A nanobody against an Isoptericola VapC-family toxin: mutations at the interface

The target is a VapC-family toxin from Isoptericola, part of a type II toxin-antitoxin system; the sequence used here may be one domain of it. VapC toxins are typically ribonucleases held in check by a partner antitoxin. The binder is a nanobody, a single antibody domain that meets its target mainly through three loops, CDR1, CDR2 and CDR3. Every structure and every outcome below is computed, and nothing here has been measured in a laboratory.

Target sequence: MTAVVDASILAEYLVGSDAGMTARRHFAAHDSDLHAPDHAFIEVMTVLRGWDLGGHVPSARLGSALEDLSIVPLRRWPVDRLRGRIWALRQNISAYDAGYIALAEQLDASLLTADRHLERAAERFSPCAVELIAASTGR
Starting nanobody: QVQLQESGGGLVQAGGSLRLSCAASGSNIGGWLVGWYRQAPGKQRELVAVILNSRINYADSVKGRFTISRDNAKNTVYLQMDSLRPEDTAVYYCNAFDVYTNEPPYWGQGTQVTVSS

Computed backbone of the complex, before any changes:
Amino acid sequence: MTAVVDASILAEYLVGSDAGMTARRHFAAHDSDLHAPDHAFIEVMTVLRGWDLGGHVPSARLGSALEDLSIVPLRRWPVDRLRGRIWALRQNISAYDAGYIALAEQLDASLLTADRHLERAAERFSPCAVELIAASTGR
Amino acid sequence: QVQLQESGGGLVQAGGSLRLSCAASGSNIGGWLVGWYRQAPGKQRELVAVILNSRINYADSVKGRFTISRDNAKNTVYLQMDSLRPEDTAVYYCNAFDVYTNEPPYWGQGTQVTVSS
Repeated sequence: MTAVVDASILAEYLVGSDAGMTARRHFAAHDSDLHAPDHAFIEVMTVLRGWDLGGHVPSARLGSALEDLSIVPLRRWPVDRLRGRIWALRQNISAYDAGYIALAEQLDASLLTADRHLERAAERFSPCAVELIAASTGR
Repeated sequence: QVQLQESGGGLVQAGGSLRLSCAASGSNIGGWLVGWYRQAPGKQRELVAVILNSRINYADSVKGRFTISRDNAKNTVYLQMDSLRPEDTAVYYCNAFDVYTNEPPYWGQGTQVTVSS
């Protein structure tokens, strides 16, 4: 199964939360091939930073998650290759969210996210398959 | 260079049906992201239906009443509109985007649909 992951589910995966463990089992069960646009990596660090400042995850675990980000087995894609579709979606969807949707469309992939806002945007404006794995960190 | 020609619009009574066609020339659009949009006077253009390969999505306001389909042999995308309502009155536009070349989307000129009560 070809899957695009966003920063929300990737962060959960890296810290091994309940949602992250659900995602890990899902990927193993479907022999998933994982993809993300390059901006996902900045957004993951933003999510991890927020969890640190909010006291939701121990700092040692966040440090390990940041190290694991460099070796996670996923294919990265330049955002510039998605610019036409990102721009086409601009009236309704932020460029950050549109990047995940555009990559899923280009790869004919499922989009996996823990962010209900992204899931709803994909359902309204794209034919790509989208799956929500409910967030379990910072809640 | 792709050109899109919509057809099939017109005047119809509420509860009636119309079938819109978007015929493409200049390139094969069979694997492209193709959508129907509509714009009523004084309103923003909104997505009605979209197809990419076998994946389809509809706006909530038309789900169950409208059906998008593709005939690759004719290089044409259709919108079957059933159970039409006065609020479906709008200019309907076809939009086609090649997800691989990342060039700007192509638009048709639009076809008017008017639903009378």

Residues are numbered sequentially along each chain as shown. The site on the target combines helical residues (D80 to R85, A88, E105 to L107, E123 to F125) with loop residues (D108, S126 to A129). It offers greasy surface at A88, F125 and P127, negative charge at E105 and D108, and backbone groups open to hydrogen bonds. In the starting model, the binder's CDR2 lies over E105, D108 and the stretch from E123 to P127. Its CDR3 reaches the stretch from D80 to R85, and Q106. L33 in CDR1 rests on the target's R85 and P127. In each trial a mutant is compared with the parent, the best design so far.

1. Q: Two aromatic residues in the binder's CDR3 become more polar in the mutant F97Q/Y100H. How does it compare with the parent?
A: It ranks better, and both mutations enter the parent. F97 lies against the target's G84 and R85; Q97 keeps the contact with R85 and adds a side-chain hydrogen bond to the backbone of G84. H100 stays on Q106, as Y100 did. A plausible reason is that a polar side chain at 97 can use a backbone group that phenylalanine cannot, but the two mutations come together, so neither can claim the gain.

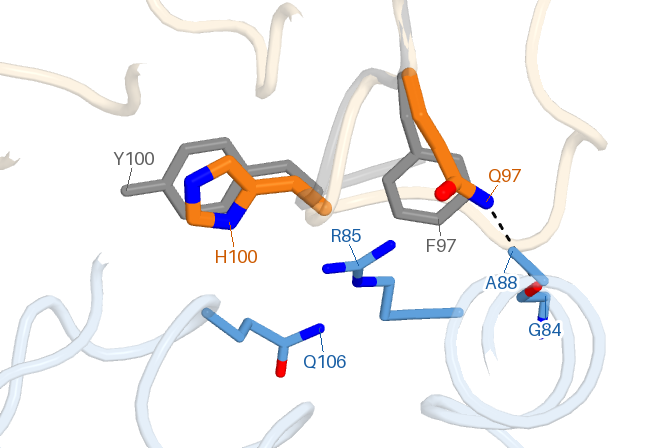
Close-up of F97Q and Y100H, with the old side chains gray, the new ones orange, and target residues G84, R85, A88 and Q106 blue. In every panel, a dashed line is a polar contact in that particular model; the text follows the consensus of the predictions, so the two can differ.

2. Q: Now CDR2, with L52Y/N57T. What happens when both positions change?
A: The mutant is predicted to be strongly damaging, so the parent stands. In the parent, L52 touches the target's E105 and P127, while the side chain of N57 hydrogen-bonds to the backbone of E123 and S126 and rests on P127. For the mutant, the model gives no trustworthy placement of either new residue. The contacts therefore cannot explain the fall, or say which mutation matters more.

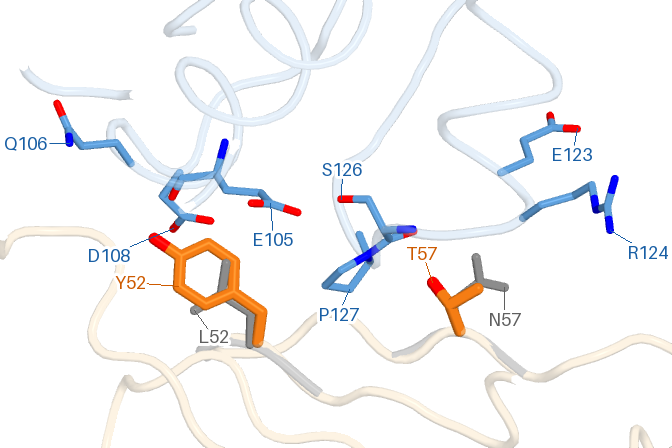
L52Y and N57T laid onto the earlier design's pose, with target residues E105, Q106, D108, E123, R124, S126 and P127.

3. Q: Suppose position 57 in CDR2 changes alone, from polar to greasy: N57L. Is the hydrogen-bonding side chain missed?
A: Apparently not: the mutant is superior by the score, and L57 joins the parent. The hydrogen bonds from N57 to the backbone of E123 and S126 disappear. In their place, L57 covers the target's F125, S126 and P127. The likely reason is that a nonpolar side chain suits the greasy surface of F125 and P127. Elsewhere, the side chain of H100 gains a hydrogen bond to the backbone of Q106.

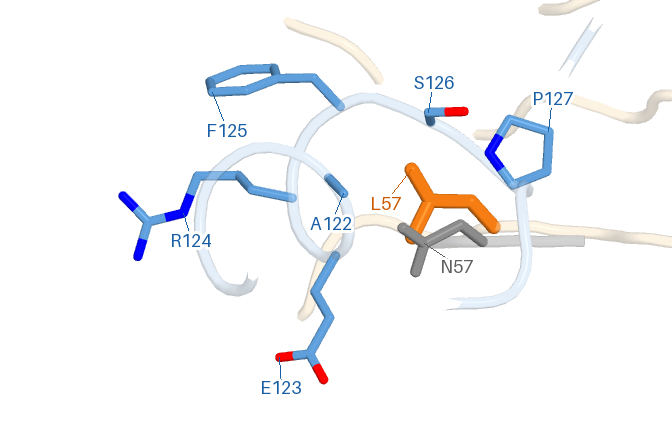
Close-up of N57L beside target residues A122, E123, R124, F125, S126 and P127.

4. Q: Back in CDR3, the mutant H100F/P105G swaps one ring for another and removes a proline. Is the pair tolerated?
A: No, it ranks far worse, and the parent is kept. F100 still rests on Q106 but lacks the hydrogen bond H100 makes to that residue's backbone. P105 sits against the target's A88, and G105 has no lasting contact there. The binder's N102 also loses its side-chain hydrogen bonds to the backbone of D80, R83 and G84, keeping only a backbone-to-backbone bond with G84. Glycine's lack of a side chain probably explains the lost contact at A88, but the pair does not show how the damage divides.

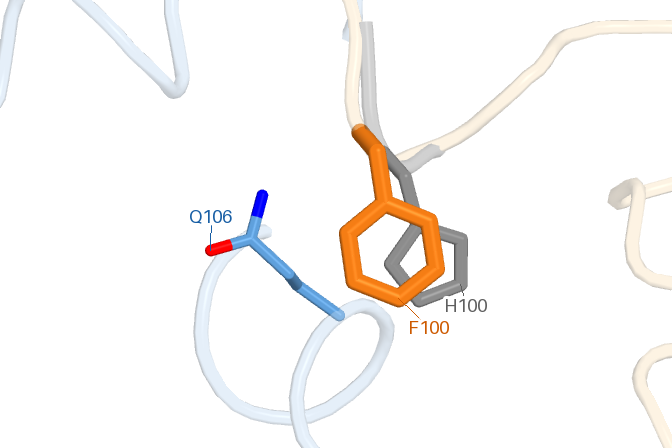
Close-up of H100F beside target residue Q106.

5. Q: Both greasy CDR2 residues stay greasy but change size in L52V/L57F. Does size matter?
A: The mutant is expected to be a much weaker binder, and the parent does not change. L52 lies on the target's E105, and L57 covers F125, S126 and P127. Neither V52 nor F57 is placed with confidence, so the new contacts cannot be read. A change of size may upset the fit, though this pair cannot say at which position.

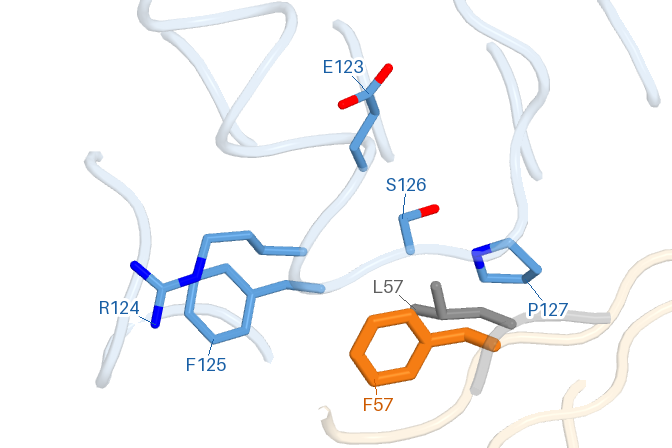
Close-up of L57F beside target residues E123, R124, F125, S126 and P127.

6. Q: Two residues return to their starting identities in L57N/Q97F, one in CDR2 and one in CDR3. Does the design simply step back a little?
A: The step is a large one: the mutant ranks far worse, and L57 and Q97 remain in the parent. N57 regains its hydrogen bonds to the backbone of E123 and S126 but gives up the cover over F125 and P127. F97 touches G84 and R85 without the side-chain hydrogen bond that Q97 makes to the backbone of G84. The loss of greasy cover at 57 probably contributes, while the share owed to 97 stays open.

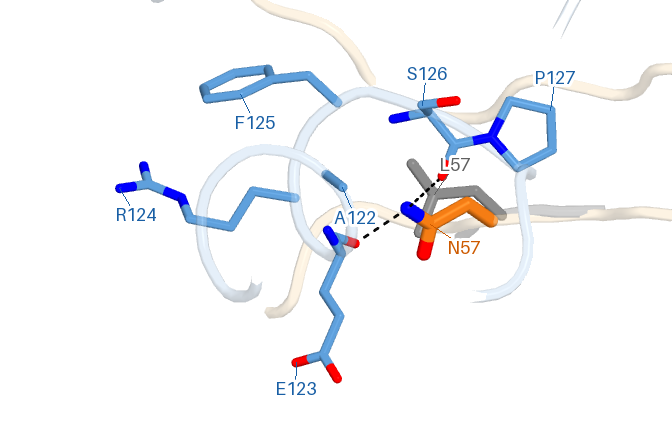
Close-up of L57N beside target residues A122, E123, R124, F125, S126 and P127.

7. Q: What if the same two reversions are joined by the loss of a charged CDR2 side chain, in R55G/L57N/Q97F?
A: Again there is a large predicted loss, and the parent holds. R55 forms a salt bridge with the target's D108 and lies against P127 and C128; G55 keeps only a faint touch on P127. The neighboring N53 now hydrogen-bonds to D108, but that does not rescue the mutant. Losing a positive charge beside an aspartate is a reasonable suspect. Even so, the other two mutations already rank far worse without R55G, so its own cost is not isolated.

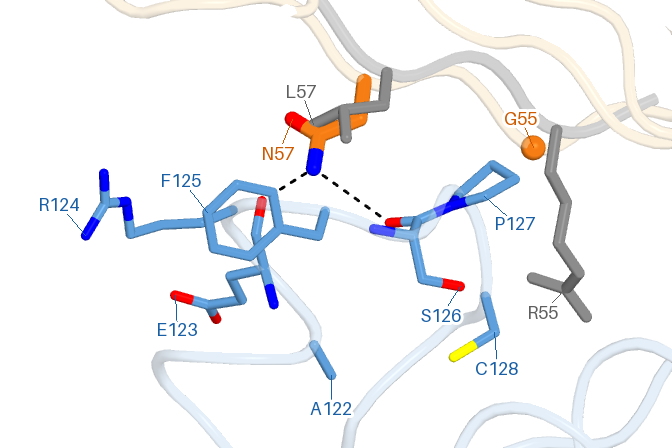
Close-up of L57N and R55G beside target residues A122, E123, R124, F125, S126, P127 and C128.

8. Q: Can more positive charge near D108 help? The mutant N53R tests this in CDR2.
A: It makes no clear difference: the mutant ranks level with the parent, which keeps N53. Yet the contacts look richer. N53 only grazes D108, whereas R53 forms a salt bridge with it and hydrogen-bonds through its side chain to the backbone of E105. Arginine's charge plainly suits an aspartate, but the contacts do not explain why the ranking fails to move.

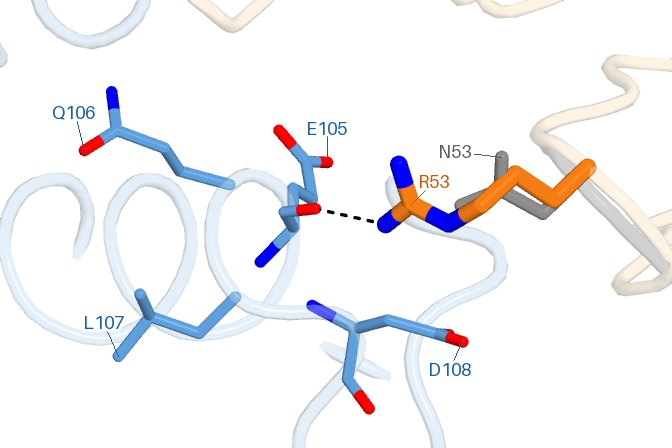
Close-up of N53R beside target residues E105, Q106, L107 and D108.

9. Q: Three greasy residues are exchanged for other greasy ones in L52I/I56F/P105M, two in CDR2 and one in CDR3. Are such swaps harmless?
A: Together they are predicted to be severely damaging, and none is carried forward. I52 shifts from the target's E105 to P127, F56 is as marginal near P127 as I56 was, and M105 still reaches A88. Losses appear at unchanged residues: L33 leaves P127, L47 leaves F125 and R55 leaves C128. The altered shapes may disturb the surrounding fit, but no single mutation can be blamed.

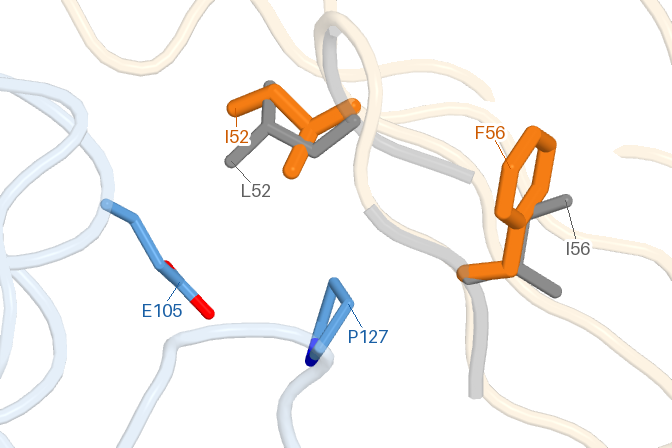
Close-up of L52I and I56F beside target residues E105 and P127.

10. Q: What does P105G in CDR3 do without a companion?
A: It ranks worse, a plain loss rather than a large one, so P105 stays. The contact between P105 and the target's A88 vanishes. N102 again loses its side-chain hydrogen bonds to the backbone of D80, R83 and G84, and gains a backbone-to-backbone bond with G84. Glycine offers no side chain to cover A88, and its flexibility may also loosen the loop. H100F/P105G falls further than this, so H100F brings no visible benefit beside G105.

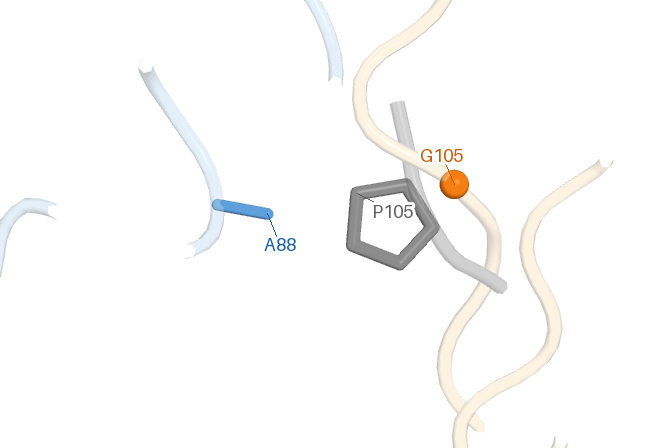
Close-up of P105G beside target residue A88.

11. Q: In CDR2, the mutant S54E/L57N adds a negative charge and brings back asparagine. Where does it rank?
A: Below the parent, by a plain margin, and the parent is retained. Neither S54 nor E54 makes a lasting contact with the target. N57 recovers the hydrogen bonds to the backbone of E123 and S126 and still touches P127, but it no longer covers F125. That fits the idea that greasy cover is worth more here than those hydrogen bonds, although a contribution from E54 cannot be excluded.

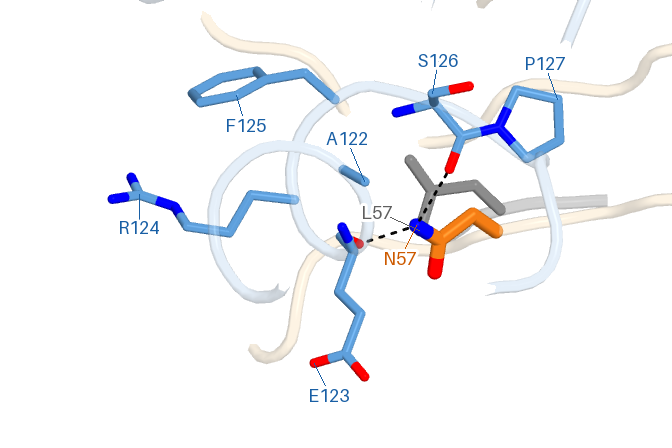
Close-up of L57N beside target residues A122, E123, R124, F125, S126 and P127.

12. Q: G30S places a small polar side chain in CDR1. Does the interface notice?
A: Hardly: the mutation is predicted to be tolerated, with no real change in rank, and the parent keeps G30. Neither residue has a lasting contact with the target. Distance from the interface is the likely reason.

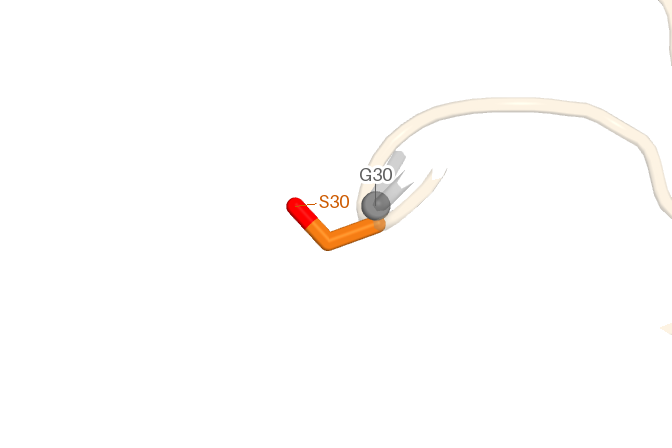
Close-up of G30S, with no target residue close enough to be drawn.

13. Q: L33Y/R55G pairs a larger CDR1 side chain with the loss of the CDR2 arginine. Can the one make up for the other?
A: It does not; the mutant is far inferior by the score, and the parent is unchanged. Y33 keeps the contact with the target's R85 but loses P127. G55 gives up the salt bridge with D108 and most of the contact around P127 and C128, and the binder's L47 leaves F125. The missing charge at 55 probably hurts, but the two effects are not separated.

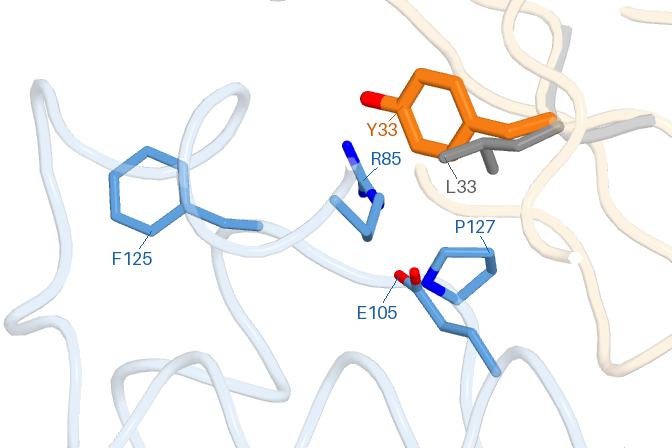
Close-up of L33Y beside target residues R85, E105, F125 and P127.

14. Q: L57F returns, this time as the only mutation. Is the aromatic ring acceptable in CDR2?
A: It ranks far worse, so L57 stays in the parent. This shows that L57F is enough to cause a large predicted loss without L52V. L57 covers F125, S126 and P127, while F57 again has no reliable placement. Phenylalanine is greasy too, so its larger size may be the problem, though the model shows no clear clash to confirm it.

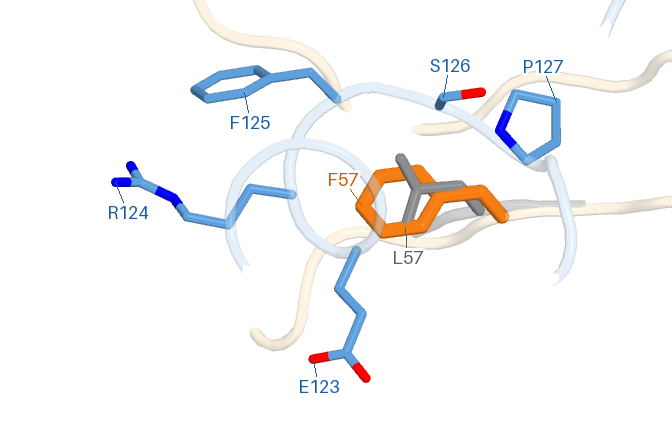
Close-up of L57F beside target residues E123, R124, F125, S126 and P127.

15. Q: The mutant N53R/V99I/H100F combines one CDR2 mutation with two in CDR3. What do the three do together?
A: They are predicted to be advantageous, and all three enter the parent. R53 again makes its salt bridge with D108 and its side-chain hydrogen bond to the backbone of E105. I99 keeps the backbone hydrogen bond to Q106 and the contact with E105, and now also lies on Q106. F100 stays on Q106 but gives up the hydrogen bond of H100. Slightly more greasy contact from I99 may help; since N53R alone ranks level, the gain may come from the CDR3 mutations or from the combination.

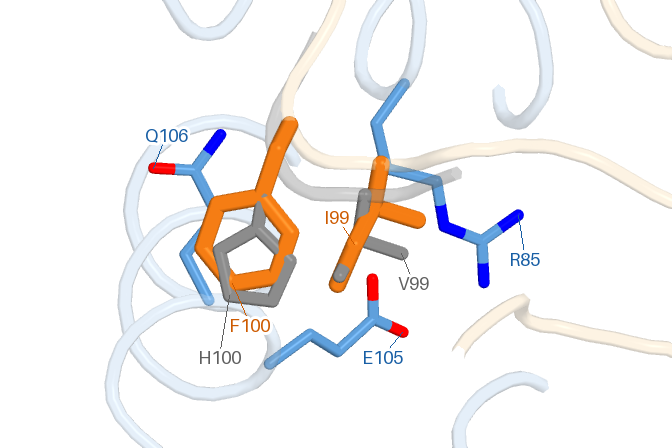
Close-up of V99I and H100F beside target residues R85, E105 and Q106.

16. Q: One position in each of the three loops changes in L33I/R55D/Q97T. Does the parent absorb it?
A: No; the mutant is expected to be a far weaker binder, and none of its mutations is kept. I33 holds the same contacts with R85 and P127 as L33. D55, however, puts a negative charge close to the target's D108 where R55 made a salt bridge. T97 only grazes A88, losing the hydrogen bond to G84, and N102 loses its side-chain hydrogen bonds to the backbone of D80, R83 and G84. Repulsion between like charges is a likely contributor, not a proven sole cause.

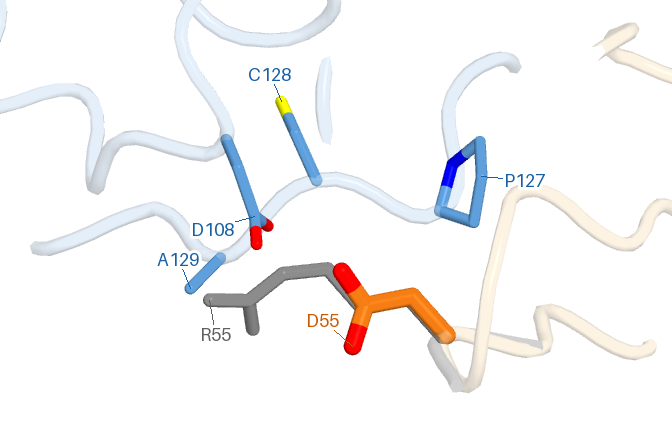
Close-up of R55D beside target residues D108, P127, C128 and A129.

The best design is therefore the parent that came out of N53R/V99I/H100F. It differs from the starting nanobody by N53R, N57L, F97Q, V99I and Y100F, and it ranks far better than that start.

Best design: QVQLQESGGGLVQAGGSLRLSCAASGSNIGGWLVGWYRQAPGKQRELVAVILRSRILYADSVKGRFTISRDNAKNTVYLQMDSLRPEDTAVYYCNAQDIFTNEPPYWGQGTQVTVSS

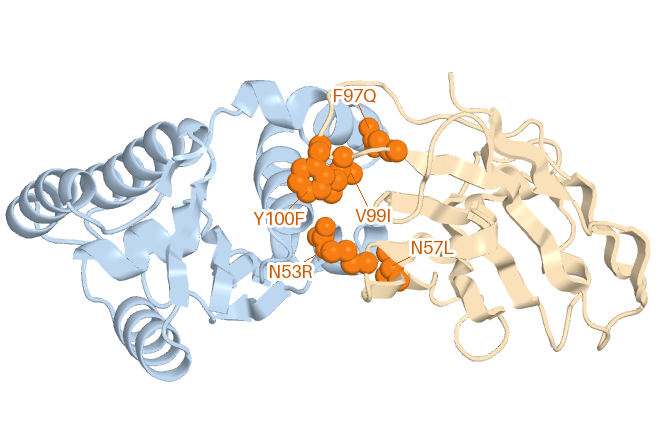
The whole final complex, with the target pale blue, the binder pale orange, and the side chains that differ from the start shown as orange spheres.

What does this target want from a binder? The clearest answer is at binder position 57, where the predictions favor leucine over the target's F125, S126 and P127. Asparagine gives way to it in a single exchange, and phenylalanine alone is strongly unfavorable. Greasy character is not enough, then; the side chain must also fit.

Near the target's D108, the predictions favor positive charge. R55 holds a salt bridge there, and every mutant that replaces it ranks far worse, though always with other mutations alongside. R53 adds a second salt bridge but brings no gain alone, so a new contact is no promise of a better rank. A negative charge facing D108 is best avoided.

In CDR3, glutamine at 97 can hydrogen-bond to the backbone of G84 while touching R85. Phenylalanine and threonine there appear only in losing combinations, so the preference is suggestive. I99 and F100 lie on Q106 in the best design, but their separate values are unknown. P105 deserves to be kept: glycine alone ranks worse and loses the contact with A88. The untouched N102 reaches the backbone of D80, R83 and G84, and those bonds are lost in several losing mutants.

L33 and L52 are also sensible to keep, since all their replacements fall in losing groups, though none is tested alone. L47 and V50, never mutated, add greasy contacts with F125 and P127. Position 30, away from the interface, tolerates serine and offers little to gain. Overall, the predictions favor well-fitted greasy cover on F125 and P127, positive charge toward D108, and a CDR3 that keeps its polar reach to the target's backbone.